A lone aspartate supplies the only acidic side chain in a patch of leucines, isoleucines and lysines on ORF_009L, a protein of Scale drop disease virus. This largely helical patch is the site for our binder, a nanobody.

The target sequence: MDKSDMLLIFSTYLLKEYPPQFIKRMIIEGYVDQLSKSDIVDCVVTMMKQPNTSVFVFEKLKLLQLYLSPEDYVYLFVRDFNATYEQLVELGVEKHMHVLFAASKNNRKDLLAHFSPETVNEVAIPN

The starting nanobody: DVQLQASGGGSVQAGGSLRLSCVASQNTLRRQRMGWYRQVPGSQRERVALINGDRTVYAGSVEGRFTISRDNAKNSIYLQMNNLKPEDSAVYYCRAGKGRTYWGQGTQVTVSS

Structure prediction before any mutation:
Amino acid sequence: MDKSDMLLIFSTYLLKEYPPQFIKRMIIEGYVDQLSKSDIVDCVVTMMKQPNTSVFVFEKLKLLQLYLSPEDYVYLFVRDFNATYEQLVELGVEKHMHVLFAASKNNRKDLLAHFSPETVNEVAIPN
Amino acid sequence: DVQLQASGGGSVQAGGSLRLSCVASQNTLRRQRMGWYRQVPGSQRERVALINGDRTVYAGSVEGRFTISRDNAKNSIYLQMNNLKPEDSAVYYCRAGKGRTYWGQGTQVTVSS
């Protein structure tokens, strides 16, 4: 199975219809290792645009921590920011300044409540 | 470059437990994806458990029974194997990184019924 086929299957298993065990199986079988980080990120961006919040989306993101860094998750969340504070904590990015900037830009008062008013005021200025 | 040594294998009756250790020669484990693999004669090595940072993934056949962990201070990863079954009998290997293979010496696990 070539990389093109692996990418298609990986993209398919990221869809909301597929529970996370399909991605887990690909990870265990070594197929995800054949994908570049940029391929994985592009597929995840597409997954995060699915029209509803599926419990599977977050579980798939947690599995992909085997391949993605906190900076990759920051990139994803500043583009399509719909995570809860608890989810950001579980991914280890809740205190990242760019996540805070995105929360400020999108008026996410639920997220901003976890920071001091001084810190929130600092990120209201574009960087 | 990084040498990995797997140890802790042995013979045990079904239902028993073993703990495997894998020690790296250098201090690079902290940022690498690490894993345990096993192989029975005539088969390819199969992945058993993976760890990167705090995130772990297990093969379905061992989930709930095996636990991978790491101790960065000792440059080591571990595999706690509980409720062992005869089908878990294999030579177990540890691996680091995604590029070149840093296979350690295998350690034999034998589970008798």
């Amino acid at each position: 199975m070539d990389k093109s086929d692996m990418l298609l299957i990986f993209s398919t298993y990221l869809l909301k219809e597929y529970p996370p065990q399909f991605i887990k199986r690909m990870i265990i079988e070594g197929y995800v290792d054949q994908l570049s980080k940029s391929d994985i990120v592009d597929c995840v961006v597409t997954m995060m645009k699915q029209p509803n919040t599926s419990v599977f989306v977050f579980e798939k993101l947690k599995l992909l921590q085997l391949y993605l860094s906190p900076e990759d998750y920051v990139y994803l969340f500043v583009r399509d920011f719909n995570a809860t504070y608890e989810q950001l904590v579980e991914l280890g990015v809740e205190k990242h300044m760019h996540v805070l900037f995105a929360a400020s830009k999108n008026n996410r008062k639920d997220l901003l409540a976890h920071f001091s008013p001084e810190t929130v005021n600092e990120v209201a200025i574009p960087n | 470059d990084v040498q990995l040594q797997a140890s802790g294998g042995g013979s045990v009756q079904a239902g028993g437990s073993l703990r495997l250790s894998c020690v790296a020669s250098q201090n690079t484990l902290r940022r690498q994806r690490m894993g345990w693999y096993r192989q029975v004669p005539g088969s390819q090595r199969e992945r058993v458990a993976l760890i990167n940072g705090d995130r772990t993934v297990y093969a379905g056949s061992v989930e709930g029974r095996f636990t991978i962990s790491r101790d960065n201070a000792k440059n080591s990863i571990y595999l706690q194997m509980n409720n062992l079954k005869p089908e878990d009998s294999a030579v177990y290997y540890c691996r680091a990184g995604k590029g070149r293979t840093y296979w350690g010496q295998g350690t034999q696990v034998t589970v008798s019924s």

All structures and changes in binding described here are computed, and none has been checked by experiment. Residues are numbered sequentially along each chain, not by an antibody scheme.

At the start, that aspartate, Asp33, forms salt bridges with the binder's Arg33 in CDR1 and Arg47 in the framework. The binder's CDR2 lies across target residues Ile28, Gln65 and Leu66, and its framework Glu63 pairs with target Lys24. Each step alters the parent, meaning the best design so far.

Step 1 combines R33T in CDR1 with A59F in CDR2. Besides its salt bridge, binder Arg33 hydrogen-bonds to the target's Leu66 backbone and rests against Tyr67, while binder Ala59 only grazes target Ile28. With these replacements, the binder likely ranks below the parent. No reliable pose emerges to show why, though threonine has neither the reach nor the charge of arginine.

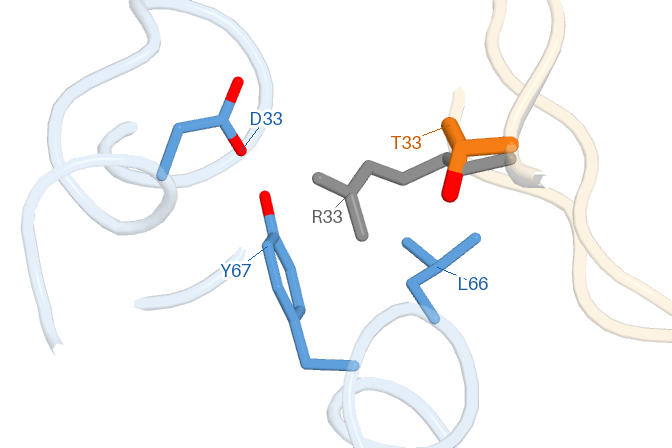
R33T overlaid on the parent's pose, with the old side chain gray, the new one orange, and target Asp33, Leu66 and Tyr67 blue. The close-ups each come from a single predicted structure, whose polar contacts are dashed; some don't hold up in repeat predictions, and the text doesn't count them.

Step 2 pairs R33F with N52D in CDR2, where binder Asn52 lies against target Leu66 and, like Arg33, hydrogen-bonds to its backbone. The resulting complex is likely looser than the parent's. Its geometry is uncertain, but removing a positive charge and adding a negative one may suit the target's aspartate and backbone carbonyls poorly.

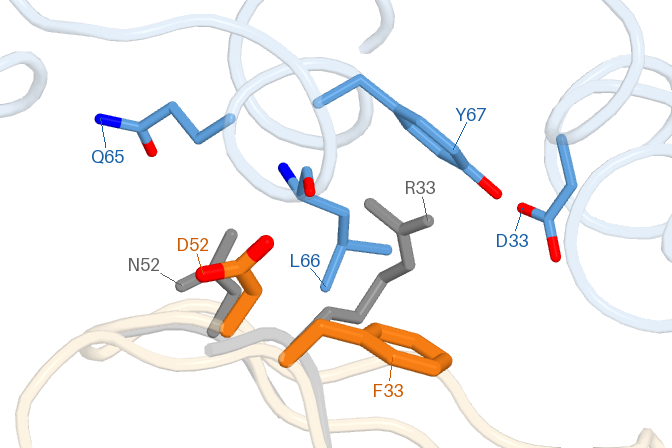
R33F and N52D on the parent's pose, near target Asp33, Gln65, Leu66 and Tyr67.

Step 3 changes the same salt-bridging arginine with R33Y and adds I51V at a CDR2 residue that brushes target Leu66. The pair is predicted to be affinity-reducing. Again the binder cannot be placed with confidence. The loss of Arg33 is common to all these variants, making it the natural suspect, although it never comes alone.

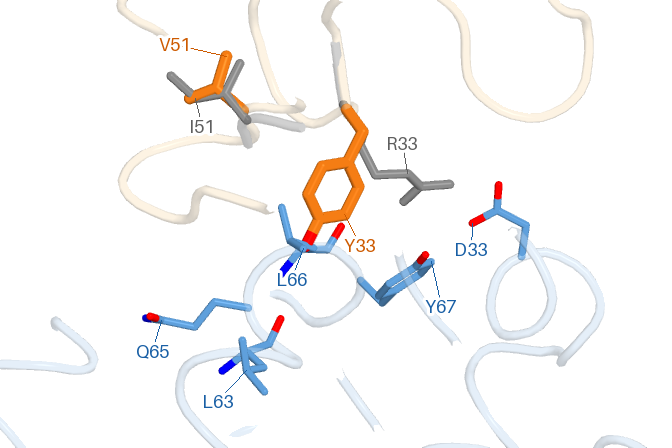
R33Y and I51V on the parent's pose, near target Asp33, Leu66 and Tyr67.

Step 4 makes R55I and V57L in CDR2. Binder Arg55 lies against target Lys62 and Gln65, hydrogen-bonding to Gln65 and to the lysine's backbone, with the positive charges close together. Binder Val57 touches target Lys24, Ile28 and Leu66. This design likely ranks far above the parent, and it becomes the new parent.

Ile55 now sits against target Gln65 and Leu66, and Leu57 adds target Ile27 to the valine's contacts. Relief of charge repulsion and fuller hydrophobic packing plausibly outweigh the lost hydrogen bonds and the salt bridge from binder Glu63 to target Lys24, which also disappears. The credit cannot be divided between the replacements.

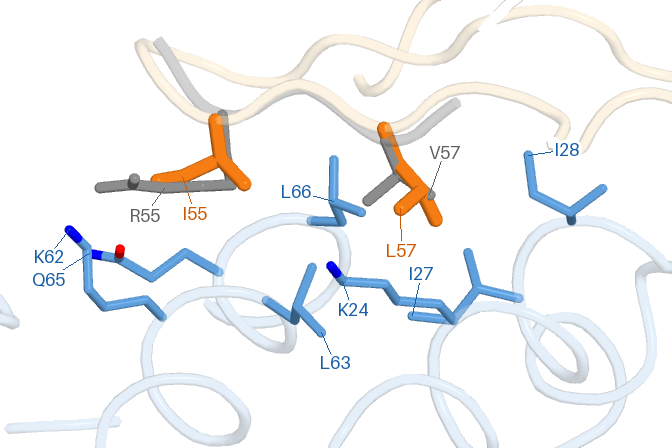
R55I and V57L among target Lys24, Ile27, Ile28, Lys62, Gln65 and Leu66.

Step 5 introduces Q32Y in CDR1 and K98G in CDR3. Binder Gln32 has no lasting contact with the target, and Lys98 only skims target Asp33. The complex is likely far looser than the parent's. There is no dependable pose, and such slight contacts do not explain so large a loss.

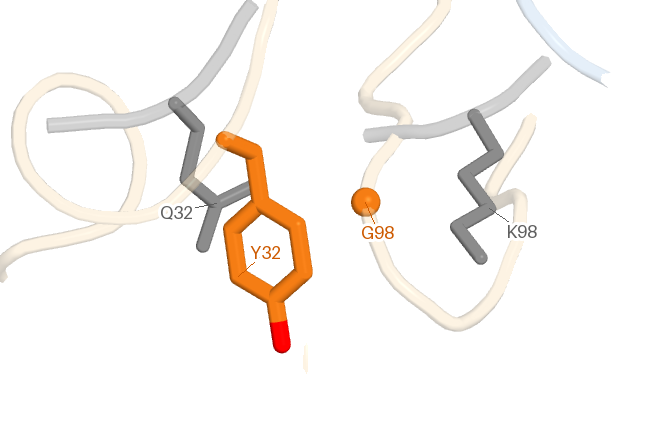
K98G and Q32Y on the parent's pose, with no target residue near enough to draw.

Step 6 is the single replacement N52K. In the parent, Asn52 hydrogen-bonds to the target backbone at Gln65 and Leu66 and leans on Leu66. The change is predicted to be affinity-enhancing and is carried forward. Lys52 keeps the Gln65 bond and the Leu66 packing but gives up the Leu66 bond. Its long hydrocarbon stem may cover the leucine better, and its charged tip may be a stronger partner for a backbone carbonyl.

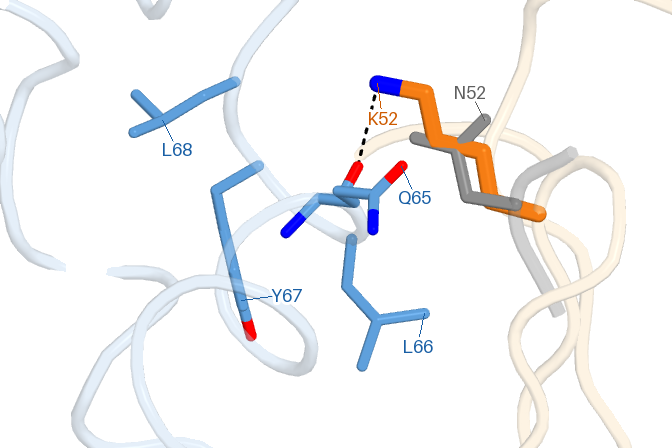
N52K beside target Gln65, Leu66, Tyr67 and Leu68.

Step 7 joins R33H to L57M. Binder Arg33 still engages target Asp33, Leu66 and Tyr67, while Leu57 nestles among target Lys24, Ile27, Ile28 and Leu66. With both replacements, the binder likely ranks far below the parent. His33 retains only the Tyr67 contact, whereas Met57 keeps all the leucine's neighbours and adds target Leu63. Elsewhere, binder Glu63 regains its salt bridge and Lys98 settles against target Asp33. The arginine's missing polar bonds are the likelier cause, and the added contacts apparently cannot compensate.

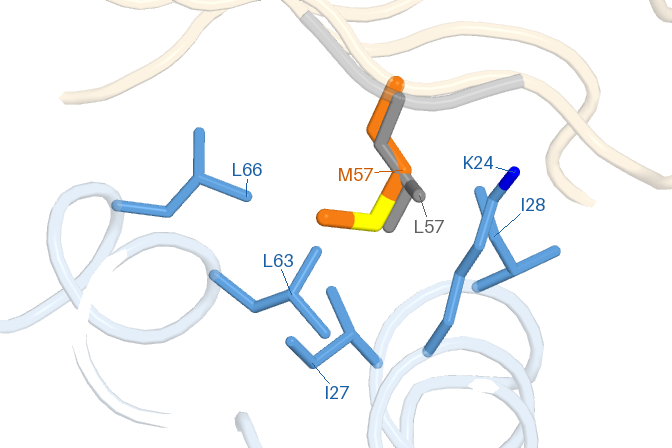
L57M among target Lys24, Ile27, Ile28, Leu63 and Leu66.

Step 8 spans the three CDRs with Q32Y, K52R and G97Q. Of the old residues, only Lys52 steadily contacts the target, at Gln65 and Leu66. The complex is likely looser than the parent's. Arg52 preserves those contacts and adds a hydrogen bond to the target's Leu68 backbone, Tyr32 stays unengaged, and Gln97 just reaches target Asp33. Nothing here accounts for the decline.

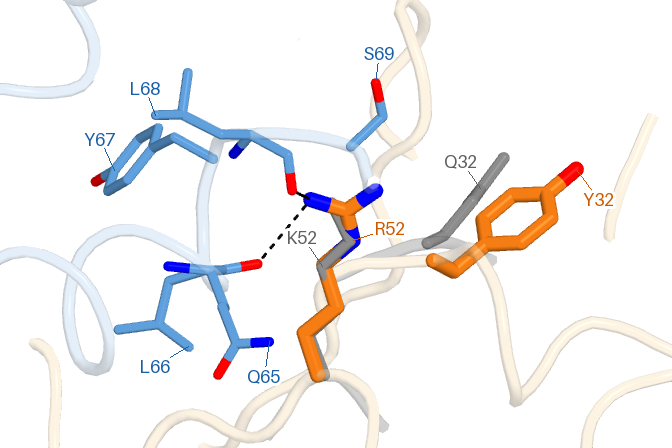
K52R and Q32Y, with the target stretch from Gln65 to Ser69.

Step 9 makes L57W alone, at the leucine that meets target Lys24, Ile27, Ile28 and Leu66. The prediction marks it as strongly affinity-reducing. The binder adopts a different pose, in which Trp57 touches only target Ile28. Tryptophan is hydrophobic too, so the probable problem is a double ring too bulky for the space that leucine fills.

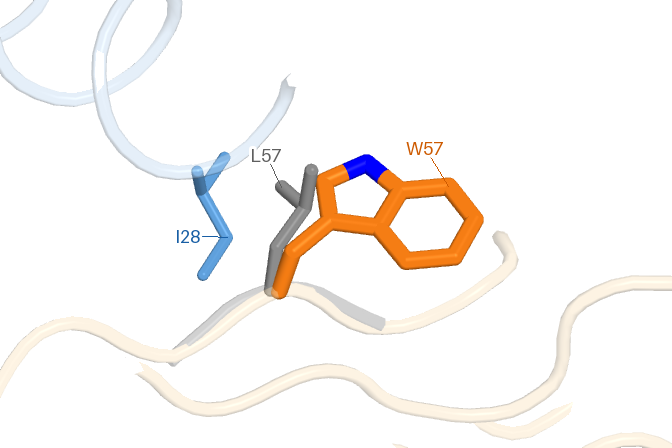
L57W beside target Ile28, with the parent laid onto the new pose.

Step 10 brings together T28I in the binder's CDR1 and G97Q and G99N in its CDR3. None of the old residues is in steady contact with the target. This variant likely ranks below the parent. The new residues make no lasting contact either, so the interface offers no explanation. The glycines may permit a loop shape that other residues disfavor.

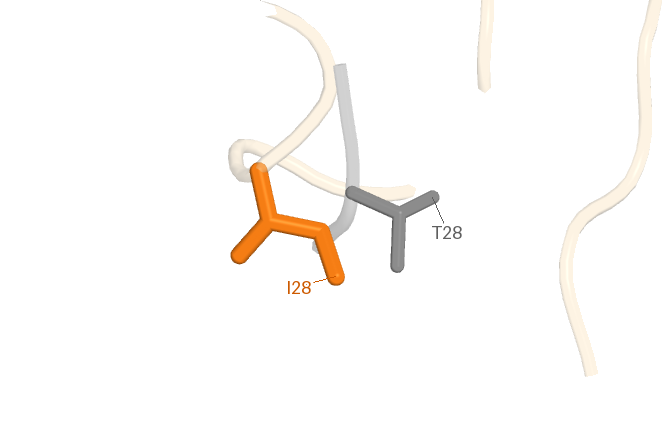
The binder's T28I, with no target residue close enough to show.

Step 11, K52G, removes the side chain at the binder position that bonds to the target's Gln65 backbone and covers Leu66. The complex is likely much looser than the parent's. Gly52 scarcely meets Leu66, and binder Arg33 and Arg47 lose their hydrogen bonds to the target backbone at Leu66 and Ile27, respectively. New contacts appear with target Tyr67, Gly30 and Ile28. A side chain at position 52 thus seems to help seat the wider interface as well as make its own contacts.

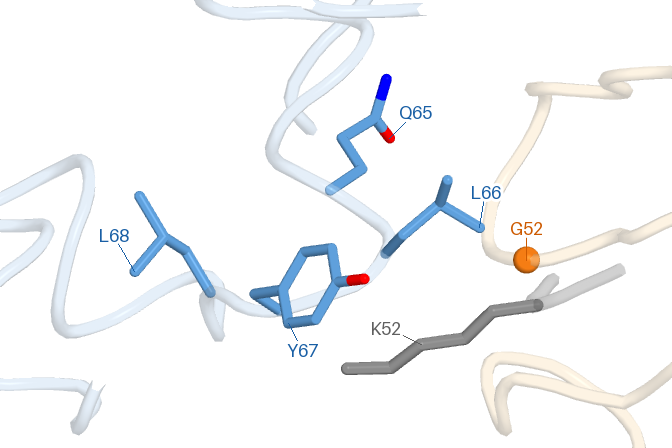
K52G near target Gln65, Leu66, Tyr67 and Leu68.

Step 12 combines L50R and I51L in CDR2 with R95F in CDR3. Binder Leu50 rests on target Leu66, which Ile51 only brushes, and Arg95 has no regular partner on the target. The set is expected to be sharply affinity-reducing. No trustworthy pose results. Putting a charge against the target's leucine could be costly, but the other replacements may contribute.

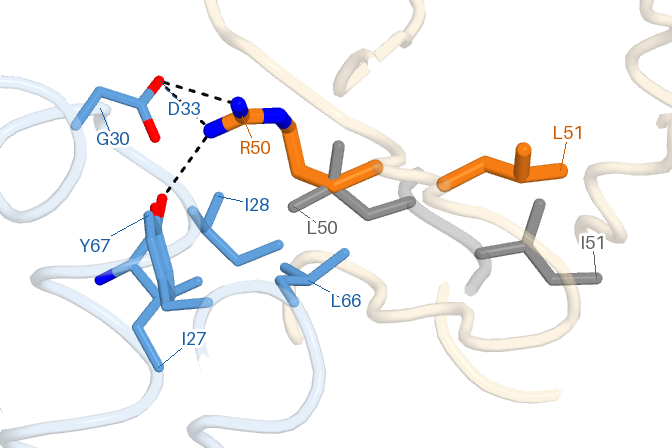
L50R and I51L, with target Ile27, Ile28, Asp33, Leu66 and Tyr67.

Step 13 makes Q32Y and K52R, this time leaving binder Gly97 in place. As before, Gln32 is unengaged and Lys52 meets target Gln65 and Leu66. With this pair, the binder likely ranks below the parent. Arg52 again adds its bond to the target's Leu68 backbone, and Tyr32 finds no steady partner. The decline therefore does not require G97Q, though the contacts still leave it unexplained.

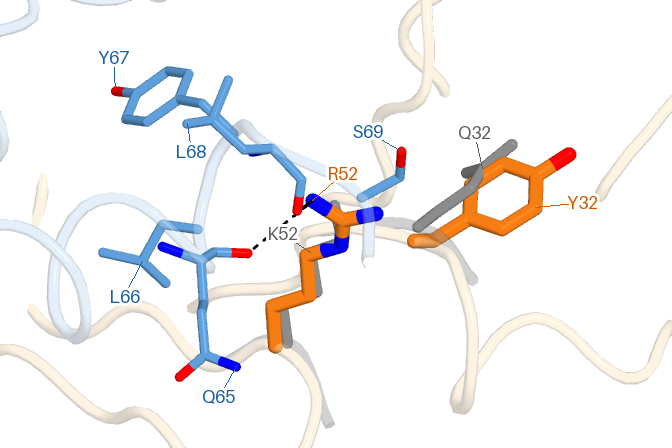
K52R and Q32Y, with target Gln65, Leu66 and Leu68.

Step 14 sets K52R alongside D54N and Y58T, all in CDR2. While Lys52 holds target Gln65 and Leu66, binder Asp54 makes no stable contact and Tyr58 grazes target Ile28. The complex is likely tighter than the parent's, and all three replacements pass into the new parent.

Arg52 bonds to the target backbone at Gln65 and Leu68 and still covers Leu66. Asn54 and Thr58 remain peripheral, but binder Ala59 now presses against target Ile28. Since Arg52 makes the same contacts in steps 8 and 13, the difference may lie in the absence of Q32Y or in a subtle resettling of CDR2.

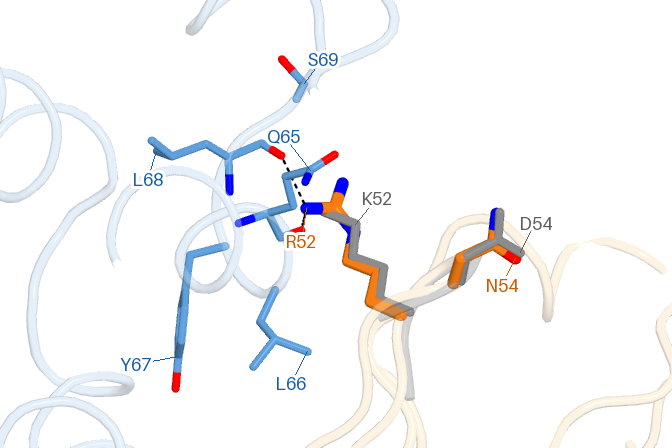
K52R and D54N, with target residues Gln65 through Ser69.

Step 15 is L57Y. In this parent, Leu57 touches target Leu63 as well as Lys24, Ile27, Ile28 and Leu66. With tyrosine there, the binder likely ranks far below the parent. It has no well-defined pose, and as with tryptophan, a rigid ring probably fits poorly between the target's helices.

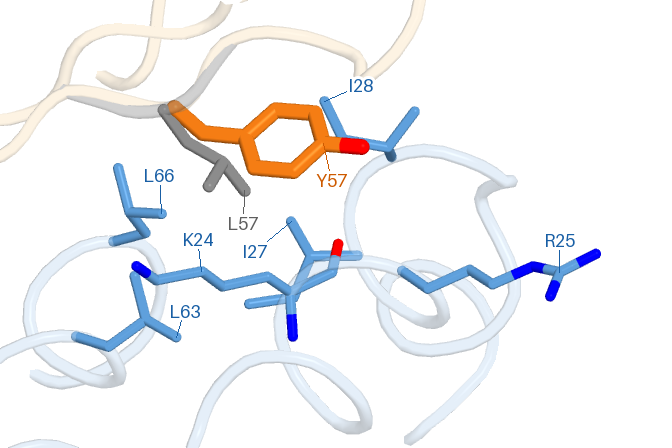
L57Y on the parent's pose, among target Lys24, Ile27, Ile28, Leu63 and Leu66.

Step 16 makes L57R within that same cluster of target side chains. The complex is likely far looser than the parent's, and its arrangement is uncertain. Arginine is flexible, but it would bring a charge into greasy surroundings next to target Lys24, which may explain the loss.

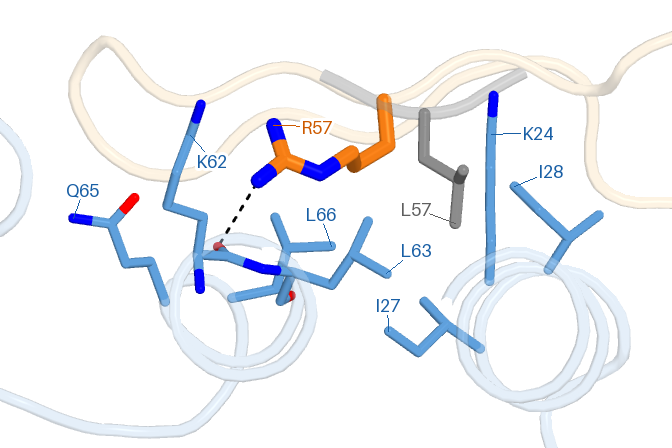
L57R, with target Lys24, Ile27, Ile28, Lys62, Leu63 and Leu66.

Step 17 couples R33Y with I55M. Binder Arg33 bridges to target Asp33 and bonds to the Leu66 backbone, while Ile55 lies on target Leu63, Gln65 and Leu66. The pair is computed to be strongly affinity-reducing. Tyr33 hydrogen-bonds to Asp33 and keeps the packing against target Leu66 and Tyr67, and Met55 extends the isoleucine's contacts to target Lys62. With packing preserved, the likely lesson is that a neutral hydroxyl cannot stand in for the arginine's salt bridge and backbone bond, although methionine may share the blame.

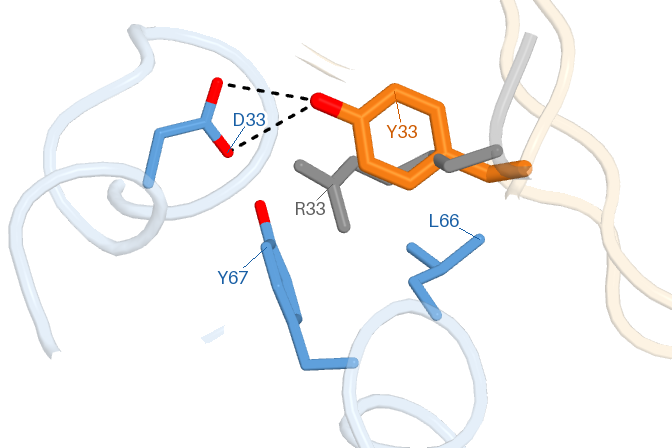
R33Y facing target Asp33, Leu66 and Tyr67.

Step 18 makes L57Q and T58V. Binder Leu57 occupies the hydrophobic cluster, and Thr58 lightly touches target Ile28. This design likely ranks far below the parent. The pose shifts, leaving Gln57 with only target Ile28 and Val58 with no steady contact. Binder Arg52 loses its bonds to the target backbone, and Ala59 its packing. Glutamine is close to leucine in size, so its polarity is a plausible cause, though it is not tested alone.

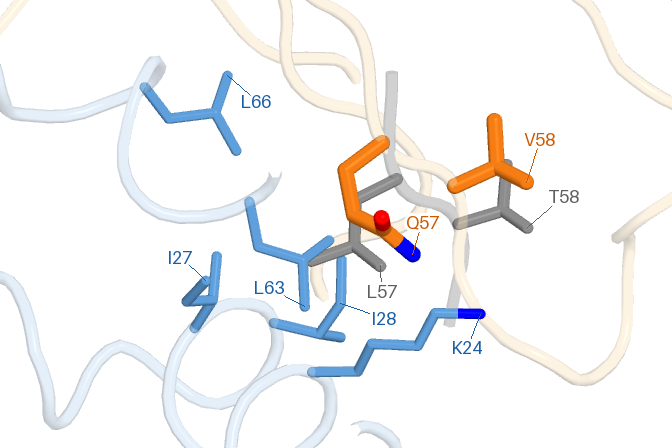
L57Q and T58V, with target Lys24, Ile27, Ile28, Leu63 and Leu66.

Step 19 applies I55P and L57F to the binder residues that jointly cover target Leu63 and Leu66. The complex is likely much looser than the parent's. No convincing pose is found. Proline may distort CDR2, phenylalanine may crowd the site as the other aromatic residues seem to, or both.

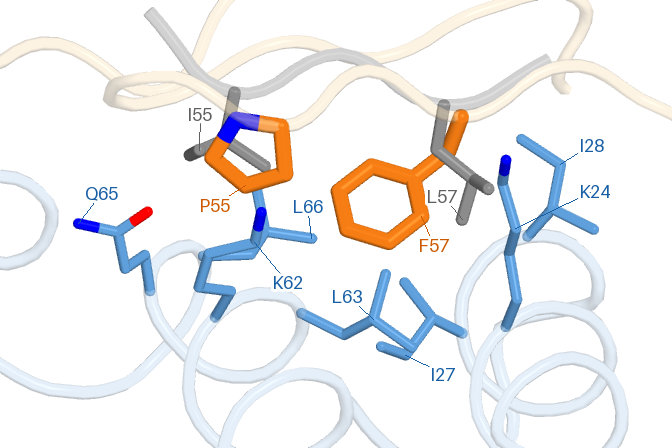
I55P and L57F on the parent's pose, near target Ile27, Ile28, Leu63, Gln65 and Leu66.

The best design overall comes from step 14. It carries N52R, D54N, R55I, V57L and Y58T relative to the starting nanobody and is predicted to bind far better, with a confidently modelled interface.

Its sequence: DVQLQASGGGSVQAGGSLRLSCVASQNTLRRQRMGWYRQVPGSQRERVALIRGNITLTAGSVEGRFTISRDNAKNSIYLQMNNLKPEDSAVYYCRAGKGRTYWGQGTQVTVSS

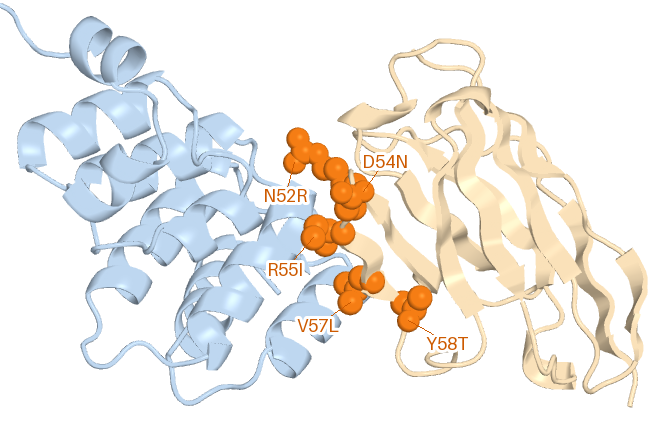
The final complex, with the target pale blue, the binder pale orange and the side chains that differ from the start as orange spheres.

For this target, the predictions favor an aliphatic centre flanked by positive side chains. The centre is binder Leu57, set among target Lys24, Ile27, Ile28, Leu63 and Leu66. Beside it, uncharged Ile55 extends the packing without repelling target Lys62, and Ala59 meets target Ile28. On one flank, binder Arg33 and Arg47 both pair with target Asp33 and hydrogen-bond to the target backbone. Every variant lacking Arg33 fares worse, though each carries another replacement, and Arg47 is never varied. On the other flank, position 52 suits a long, positive hydrogen-bond donor that can lie over target Leu66 and reach the nearby backbone: lysine, or arginine in the company of Asn54 and Thr58.

The predictions disfavor aromatic or charged residues at binder position 57, as far as these are sampled, and probably polar ones too. They also argue against glycine at 52, against giving up Arg33, and against assuming that CDR1 and CDR3 residues with little target contact are free to change.